# Fitting a nanobody to a MaoC family dehydratase

The starting design is a nanobody that meets its target, a MaoC family dehydratase from Betaproteobacteria, with all three of its binding loops. Every structure and binding effect described here is computed, not measured.

Target sequence: MTDSSTLIADEAAIAALVQVGERIEHVAHYTRDEISRFATLTLDLNPVHHDREAARRAGLADVIASGQHTSALMSGLAASYFSREDGIARSMLCLHFNFAYREPIFAGSDVSMRWVVSSTEWNASLDGVIAQLEGKATVGHALAVIARGTVLVRRAS

Starting nanobody: QVQLQESGGGLVQPGGSLRLSCAASGSISIFNVMGWYRQTPGNQRELVATITRGGRTNYADSLKGRFTISRENAENTVYLQMNSLKPEDTAIYYCKYLELGPSGIIDTYWGQGTQVTVSS

A model of the two together, with the target as the first chain:
């Protein structure tokens, strides 16, 4: 039979998994070659990701990254963060992500990516913490991607 | 469907200045790039400048800082400030609106053009 002190310890153990306000920050430098290779890998053959002249004819200064490129990096950052080596063994499952695109990201850009844990909720059925993530990607002062995520974080056995 | 209305062209002496404006109306998306192109008779349209909603600009190399593009997002209007004008800048100037989506360009829209003439 679990008593009150066990419930308090469980809350402390849960809080050690994920806390509101945790931040994930990363800057990625996008090269023309990386943009083209990612687009090819992800089956996006739109010339604006591969051919500078085609992009220029379309009215873009240079090739642009596909939206999928930034989405994949941001999703990977979240996964890497919740599986990081910090003395706590975690397992993590991405339940869903949502991305909205607002600015083109040109070859040569430095893209600042950020997630913040906006809420957490214990889920007894899943034996883990459901965390809501708010994210964005910026180039200089320009907001390029708005993101939301929902992840399940559990203690690994 | 996007409509573009340019204004501000005209006749100016060498060394003078003009400010072009282009107002976009209709089904305006929040993911777009606007810009200016110019064309002389017998030649293809050439880039002058572009600007994203976030204010990121791109200019043709040959203009060497004489032209400045800006935009007012609340009014969906783009401006081109042209200084130190030369006879070589004489052209029809076209506004361009580029509608973007997650994977690239959805649609492209052009204005009717405005004449800029630089002569004494």
């Amino acid at each position: 039979m679990t008593d009150s002190s066990t419930l308090i310890a469980d809350e402390a153990a849960i809080a050690a998994l994920v806390q509101v306000g945790e931040r994930i920050e990363h800057v990625a430098h996008y090269t023309r070659d990386e943009i083209s290779r990612f687009a090819t890998l992800t089956l996006d053959l739109n010339p604006v990701h591969h051919d500078r002249e085609a992009a220029r004819r379309a009215g873009l200064a240079d090739v642009i990254a596909s939206g999928q490129h930034t989405s994949a990096l941001m999703s990977g950052l979240a996964a890497s963060y919740f599986s990081r080596e910090d003395g706590i063994a975690r397992s993590m499952l991405c339940l869903h992500f949502n991305f909205a695109y607002r600015e083109p990201i040109f070859a040569g850009s430095d893209v600042s990516m950020r997630w913040v844990v906006s809420s957490t909720e214990w889920n007894a059925s899943l034996d883990g913490v459901i965390a809501q993530l708010e994210g964005k990607a910026t180039v200089g002062h320009a907001l390029a991607v708005i993101a939301r995520g929902t992840v399940l974080v559990r203690r690994a056995s | 469907q996007v409509q573009l209305q340019e204004s501000g062209g005209g006749l100016v002496q060498p060394g003078g200045s003009l400010r072009l404006s282009c107002a976009a109306s209709g089904s305006i998306s929040i993911f777009n790039v606007m810009g200016w192109y110019r064309q002389t008779p017998g030649n293809q349209r050439e880039l002058v400048a572009t600007i994203t909603r976030g204010g990121r600009t791109n200019y043709a190399d040959s203009l060497k800082g004489r032209f400045t593009i800006s935009r007012e997002n609340a009014e969906n209007t783009v401006y081109l400030q042209m200084n130190s004008l030369k006879p070589e800048d004489t052209a029809i100037y076209y506004c361009k609106y580029l509608e973007l989506g997650p994977s690239g360009i959805i649609d492209t829209y052009w204005g009717q053009g405005t004449q800029v003439t630089v002569s004494s």

Residues are numbered sequentially along each chain, without an antibody numbering scheme. The binder's CDR1 and CDR2 loops gather around the target's stretch from Tyr101 to Phe106. CDR3 lies against target Ala58, Gly59 and Leu60, and its tip forms hydrogen bonds with target Asn46, His49 and Gly67. Each variant swaps binder residues in the running best, initially this design, and is compared with it.

## CDR1, CDR2 and the surface around target Pro104

The first variant combines Val33Tyr, Gly54Asn, Leu98Met and Gly104Asp. Beforehand, Val33 rests on target Pro104, the Gly54 backbone bonds to target Glu103, Leu98 covers target Ala58 to Leu60, and Gly104 grazes the target. The predicted result for binding is a large loss relative to the running best. No reliable placement emerges. All four swaps add bulk or length, so crowding is plausible, but none can be singled out.

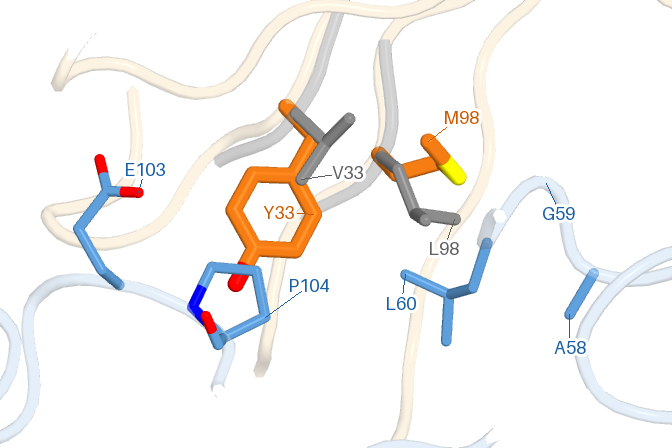
Val33Tyr and Leu98Met near target Ala58, Leu60 and Pro104, with old side chains gray, new ones orange and target residues blue. Each close-up shows one of several predicted models, with close polar atoms joined by dashes; the description keeps to bonds found in a majority of the models.

Arg53Asp changes a residue whose backbone bonds to target Glu103. The model says this greatly weakens the interface, and it cannot settle on a bound arrangement. Aspartate has the same backbone, so the likely trouble is charge: a negative side chain replaces a positive one beside the target's glutamate.

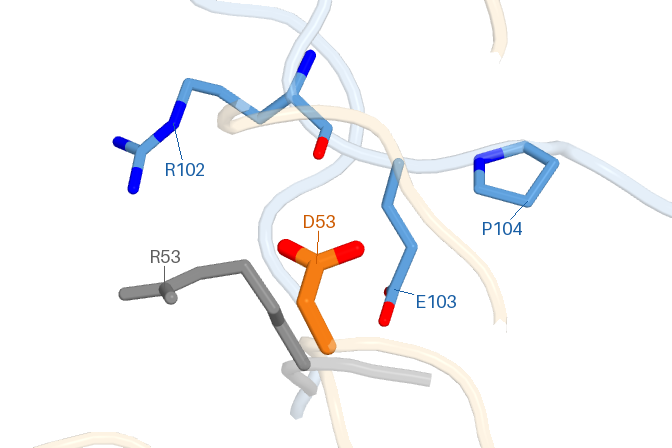
Arg53Asp beside target Arg102, Glu103 and Pro104.

Val33Ala trims the side chain that rests on target Pro104. It makes predicted binding much weaker, leaving the nanobody's position uncertain. Valine's two extra carbons may be needed to fill space against the target or to support CDR1.

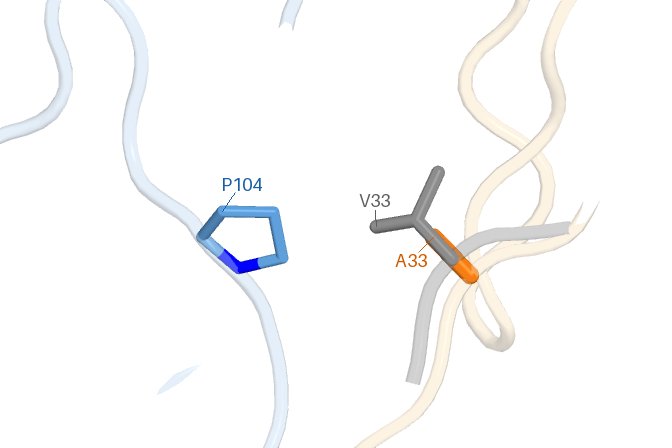
Val33Ala next to target Pro104.

Next come Val33Tyr, Thr50Tyr, Lys96Leu and Ser103His. Val33 meets target Pro104, Thr50 skims target Gly59, Lys96 bonds to the backbone of target Ala58, and the Ser103 backbone bonds to target Asn46 and His49. In the model, the set appears highly detrimental to binding and yields no trustworthy complex. Leucine cannot make lysine's side-chain hydrogen bond, and three new rings may be hard to accommodate.

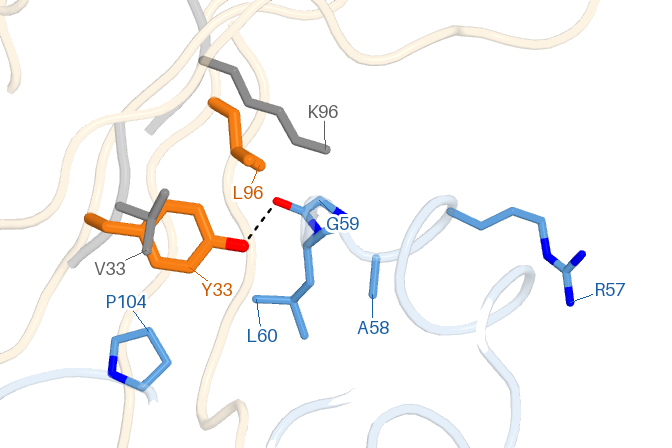
Val33Tyr and Lys96Leu near target Ala58, Gly59, Leu60 and Pro104.

Leu98Ser and Pro102Gly both alter CDR3. Leu98 lies across target Ala58 to Leu60, while Pro102 leans on target Tyr101 and shares a backbone hydrogen bond with target Gly67. Computed binding falls far below that of the running best, with no dependable pose to inspect. Losing a hydrophobic side chain could be responsible, as could trading rigid proline for flexible glycine.

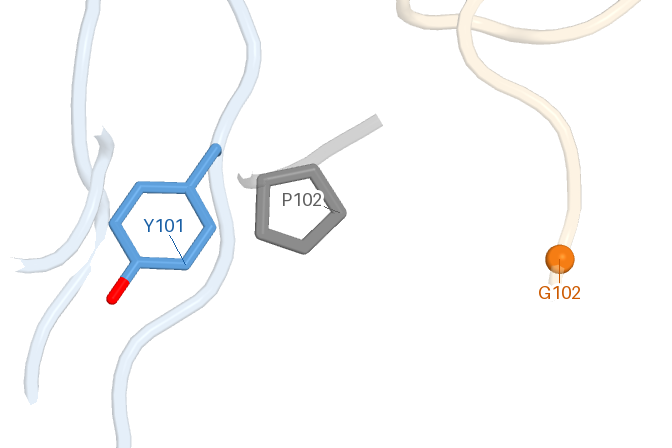
Pro102Gly beside target Tyr101.

## CDR2 and the surface around target Glu103

Gly54Gln adds a side chain where the binder has only a backbone bond to target Glu103. The model says this strengthens the interface. Gln54 keeps that bond, lies against target Glu103, Ala142 and Leu143, and forms a hydrogen bond to the Leu143 backbone. Glutamine seems long enough to reach this neighbouring strand, with an amide suited to its exposed backbone. This variant becomes the running best.

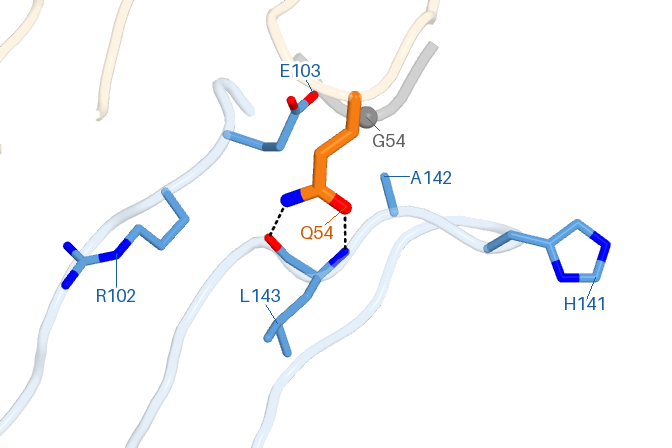
Gly54Gln with target Glu103, His141, Ala142 and Leu143.

Phe31Ile and Arg56Leu follow. Phe31 covers target Tyr101 to Pro104. Binder Arg56 forms a salt bridge with target Glu103, bonds to the target's Pro104 backbone and touches its Phe106 and Ala142. The pair makes predicted binding about the same and is not adopted. Ile31 keeps its neighbours except Pro104, while Leu56 settles on target Val139 and Ala142. Hydrophobic contact may compensate for the lost polar bonds.

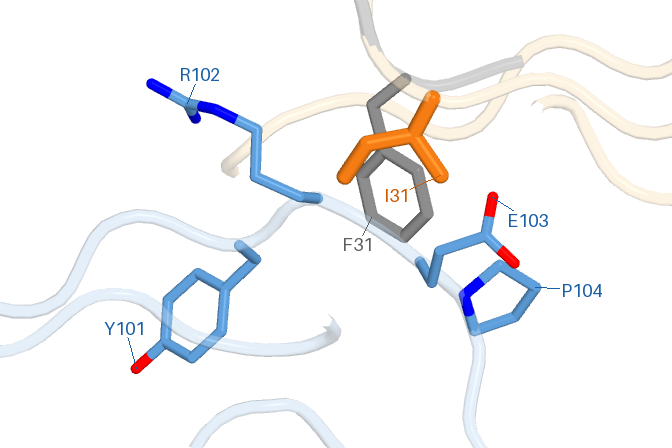
Phe31Ile against target Tyr101, Arg102, Glu103 and Pro104.

Phe31Ile and Arg56Leu are then joined by Lys96Arg and Gly104His. Lys96 bonds to the backbone of target Ala58, and Gly104 lightly brushes target Asn46, Val48, His49 and Ile64. Together the four appear beneficial to modelled binding, and all are carried forward.

Ile31 and Leu56 sit as in the previous variant. Arg96 retains the Ala58 bond and adds contact with target Gly59, while His104 only grazes target Asn46. Binder Leu100 now reaches target Leu60, and binder Ser103 trades its bond to target Asn46 for contact with the target's Ser66 and a bond to its Gly67 backbone. Since the first two swaps were neutral as a pair, the gain probably involves one or both CDR3 swaps, perhaps through reseating the loop.

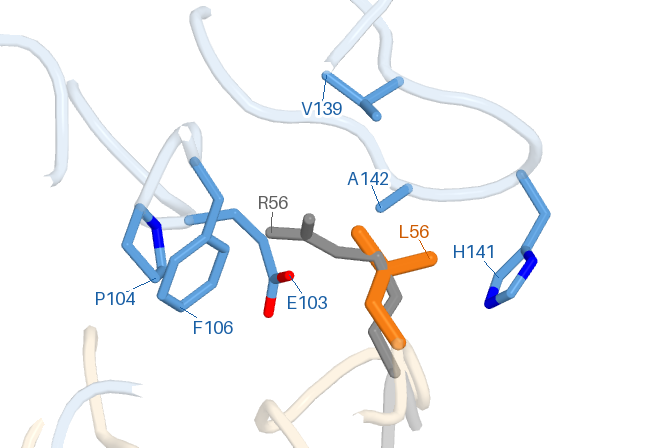
Arg56Leu among target Glu103, Phe106, Val139 and Ala142.

Leu56Arg puts arginine back where leucine touches target Val139 and Ala142. For predicted binding, the result is parity with the running best, so leucine stays. Arginine recovers the salt bridge to target Glu103 and the bond to the target's Pro104 backbone, and touches its Phe106, Val139 and Ala142. This mixed patch seems to accept either chemistry, possibly because the cost of stripping water from charged groups offsets their attraction.

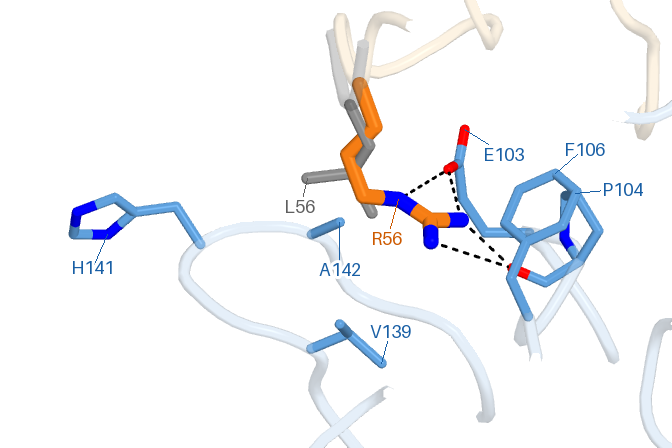
Leu56Arg among target Glu103, Pro104, Phe106, Val139 and Ala142.

## CDR3 between target Leu60 and Gly67

Ile30Tyr and Ile105Met replace two isoleucines, the first touching target Arg102 and the second target Ala58 and Leu60. The model says the pair greatly weakens the interface. Tyr30 hardly reaches Arg102, and Met105 has no lasting contact. Binder His104 and Ile106 pick up contacts, but others go, including the backbone bond from binder Pro102 to target Gly67. Compact, branched side chains may seat these loops better, though the two effects cannot be separated.

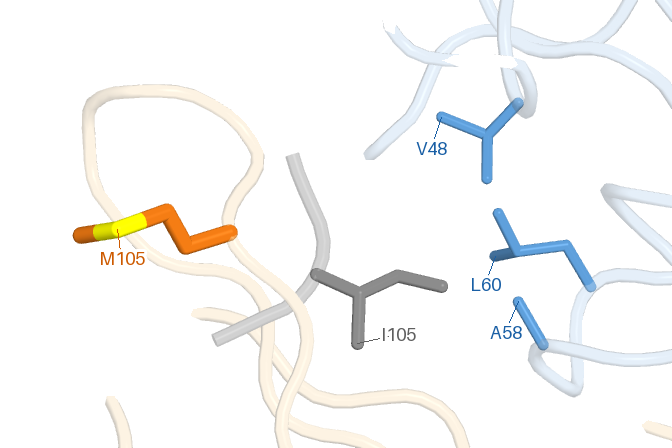
Ile105Met near target Val48, Ala58 and Leu60.

Arg96Tyr, Leu100Ile, Ser103Gly and Ile105Leu all fall in CDR3. Arg96 meets target Ala58 and Gly59, Leu100 spans target Leu60 and Pro104, Ser103 engages target His49, Ser66 and Gly67, and Ile105 rests on target Ala58 and Leu60. These swaps make predicted binding weaker. Tyr96 bonds to the Gly59 backbone instead, Ile100 keeps only Pro104, and Gly103 and Leu105 lose steady contact. Binder Pro102 also lets go of target Gly67 and Tyr101. New contacts from binder Ile106 and Thr108 apparently cannot make up for a loosened tip.

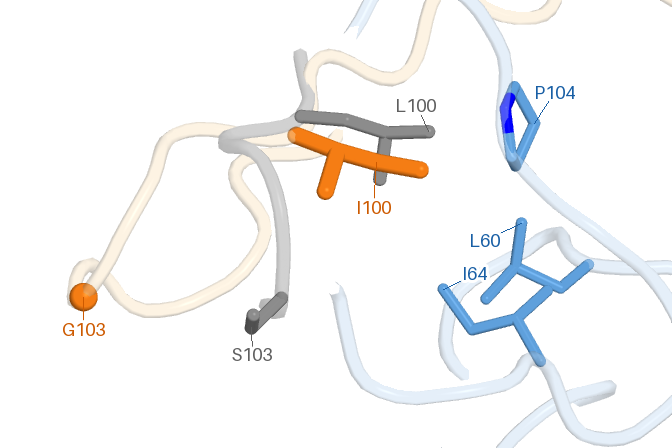
Ser103Gly and Leu100Ile with target Leu60, Ile64 and Pro104.

Pro102Trp enlarges the residue that touches target Tyr101 and bonds to target Gly67. It appears inconsequential for computed binding and is not kept. Trp102 preserves both interactions and adds packing against target Gly67 and Gln68. Binder Ser103 exchanges its Gly67 bond for bonds to target Asp44 and His49. There seems to be room for a large ring, although its contacts may only repay the loss of proline's rigidity.

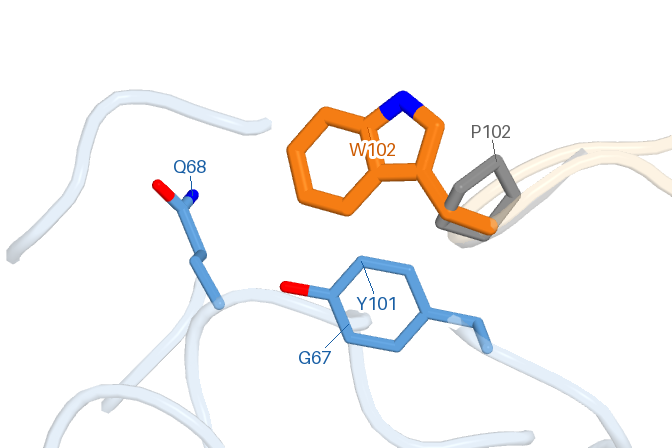
Pro102Trp beside target Gly67, Gln68 and Tyr101.

Ile31Tyr, Gln54His, Leu56Met and Pro102Phe span all three loops. Ile31 lies on target Tyr101 to Glu103, Gln54 links target Glu103 to Ala142 and Leu143, Leu56 covers target Val139 and Ala142, and Pro102 meets target Gly67 and Tyr101. The predicted outcome is a large loss in binding against the running best, and no convincing complex forms. Since tryptophan fits at binder position 102, suspicion leans toward the other swaps, without isolating any.

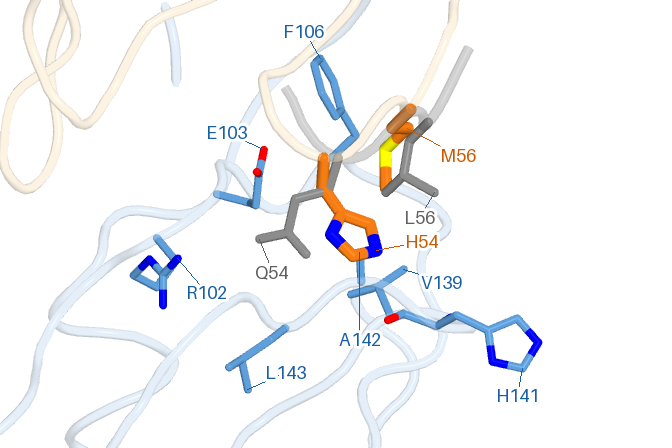
Gln54His and Leu56Met near target Glu103, Val139, Ala142 and Leu143.

Leu100Val shortens the side chain spanning target Leu60 and Pro104, and Pro102Ile replaces the ring beside target Tyr101. The model says they weaken the interface. Ile102 keeps the bond to target Gly67 and the Tyr101 contact, but Val100 loses Pro104 and merely skims target Leu60 and Ile64. Valine's shorter reach is the likelier cause, even though binder Ile31 now touches Pro104.

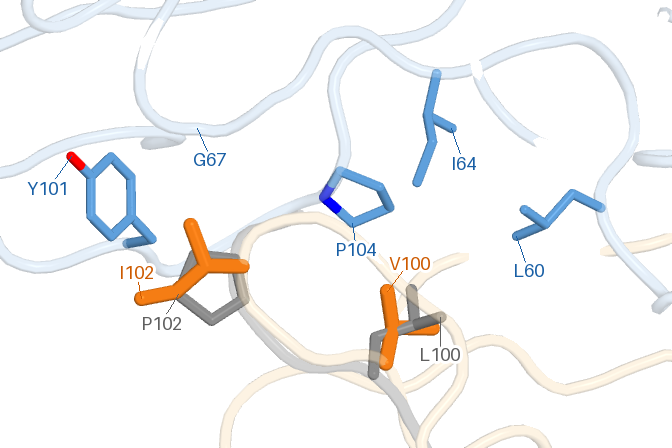
Pro102Ile and Leu100Val with target Leu60, Gly67, Tyr101 and Pro104.

## CDR1, CDR2 and the target's Gly59 to Ala61 loop

Ile31Leu reshapes the side chain on target Tyr101 to Glu103, while Gly55Ser alters a position with no regular partner. They make no real difference to predicted binding and are left behind. Leu31 loses Tyr101, and Ser55 just brushes target His141. Binder position 31 seems to tolerate several hydrophobic shapes.

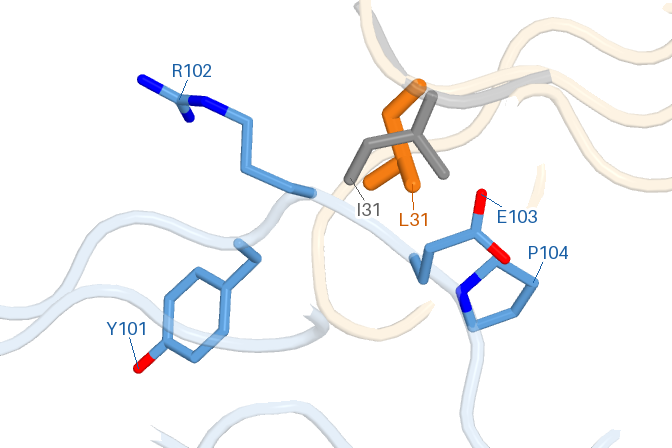
Ile31Leu against target Tyr101, Arg102, Glu103 and Pro104.

Val33Leu comes with Thr108Ser. In the running best, Val33 only grazes target Leu60 and Pro104, as Thr108 does target Ala58. The pair appears beneficial to predicted binding and joins the running best. Leu33 nestles against target Leu60 and Phe106, while Ser108 has no stable contact. Binder Tyr37 gains contact with target Gly59, and binder Thr52 with target Glu103, although binder Leu100 leaves Leu60. Leucine plausibly fills a hydrophobic gap, but neither swap is tested alone.

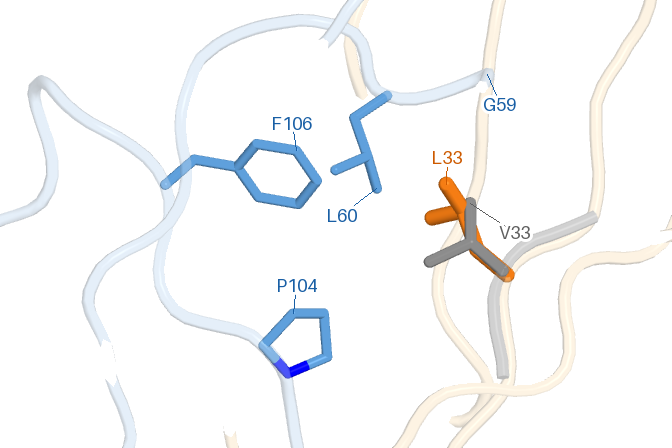
Val33Leu among target Gly59, Leu60, Pro104 and Phe106.

Leu33Pro replaces that contact with target Leu60 and Phe106. The computed result is a large loss in binding relative to the running best, with no clear docking position. Proline has less reach and lacks a backbone NH, so it may both empty the gap and distort the base of CDR1.

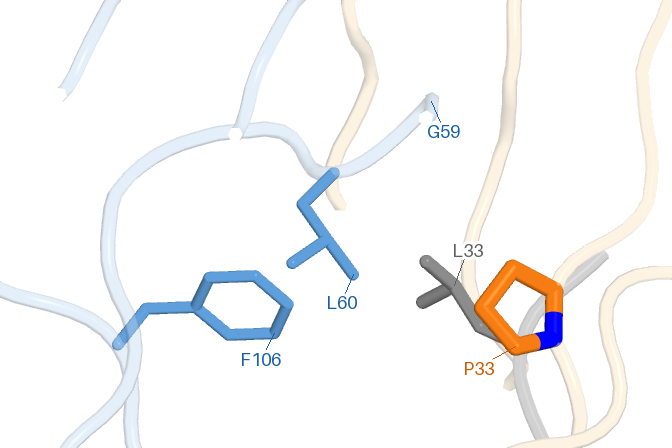
Leu33Pro near target Gly59, Leu60 and Phe106.

Thr50Asp and Asn58Lys introduce charges where Thr50 skims target Gly59 and Ala61, and Asn58 rests on target Ala61. The model says they greatly weaken the interface, and it offers no reliable contacts to explain why. Burying either charge against these small, uncharged residues could be costly.

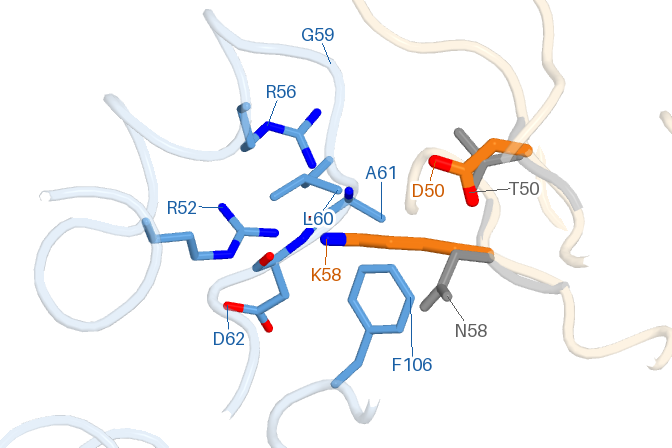
Asn58Lys and Thr50Asp near target Arg52, Arg56, Gly59, Ala61 and Asp62.

## The interface as a whole

The overall best design carries Phe31Ile, Val33Leu, Gly54Gln, Arg56Leu, Lys96Arg, Gly104His and Thr108Ser. It is predicted to bind far better than the start, with a confidently modelled interface.

Final sequence: QVQLQESGGGLVQPGGSLRLSCAASGSISIINLMGWYRQTPGNQRELVATITRQGLTNYADSLKGRFTISRENAENTVYLQMNSLKPEDTAIYYCRYLELGPSHIIDSYWGQGTQVTVSS

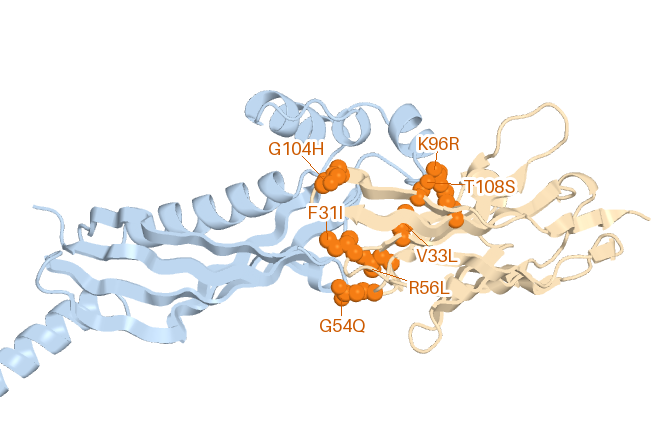
The final complex, with the target pale blue, the binder pale orange and side chains that differ from the start as orange spheres.

The predictions favor hydrophobic side chains over the target's Leu60, Pro104 and Phe106, supplied here by binder Leu33, Leu98, Leu100 and Ile105. Around these, they favor hydrogen bonds to the target's backbone: binder Gln54 to Leu143, Arg96 to Ala58, Tyr37 to Gly59, and Pro102 and Ser103 to Gly67. Binder Thr52 and Gln54 also hold target Glu103, and glutamine at 54 is the only gain traced to a single swap.

Some binder positions allow a choice: phenylalanine, isoleucine or leucine at 31, leucine or arginine at 56, and proline or tryptophan at 102. The predictions argue directly against alanine or proline at 33 and aspartate at 53. On the less certain evidence of combined swaps, they also discourage tyrosine at 33, shorter side chains at 98 or 100, replacing the isoleucines at 30 and 105, charges at 50 and 58, and changes that pull the CDR3 tip away from target Gly67.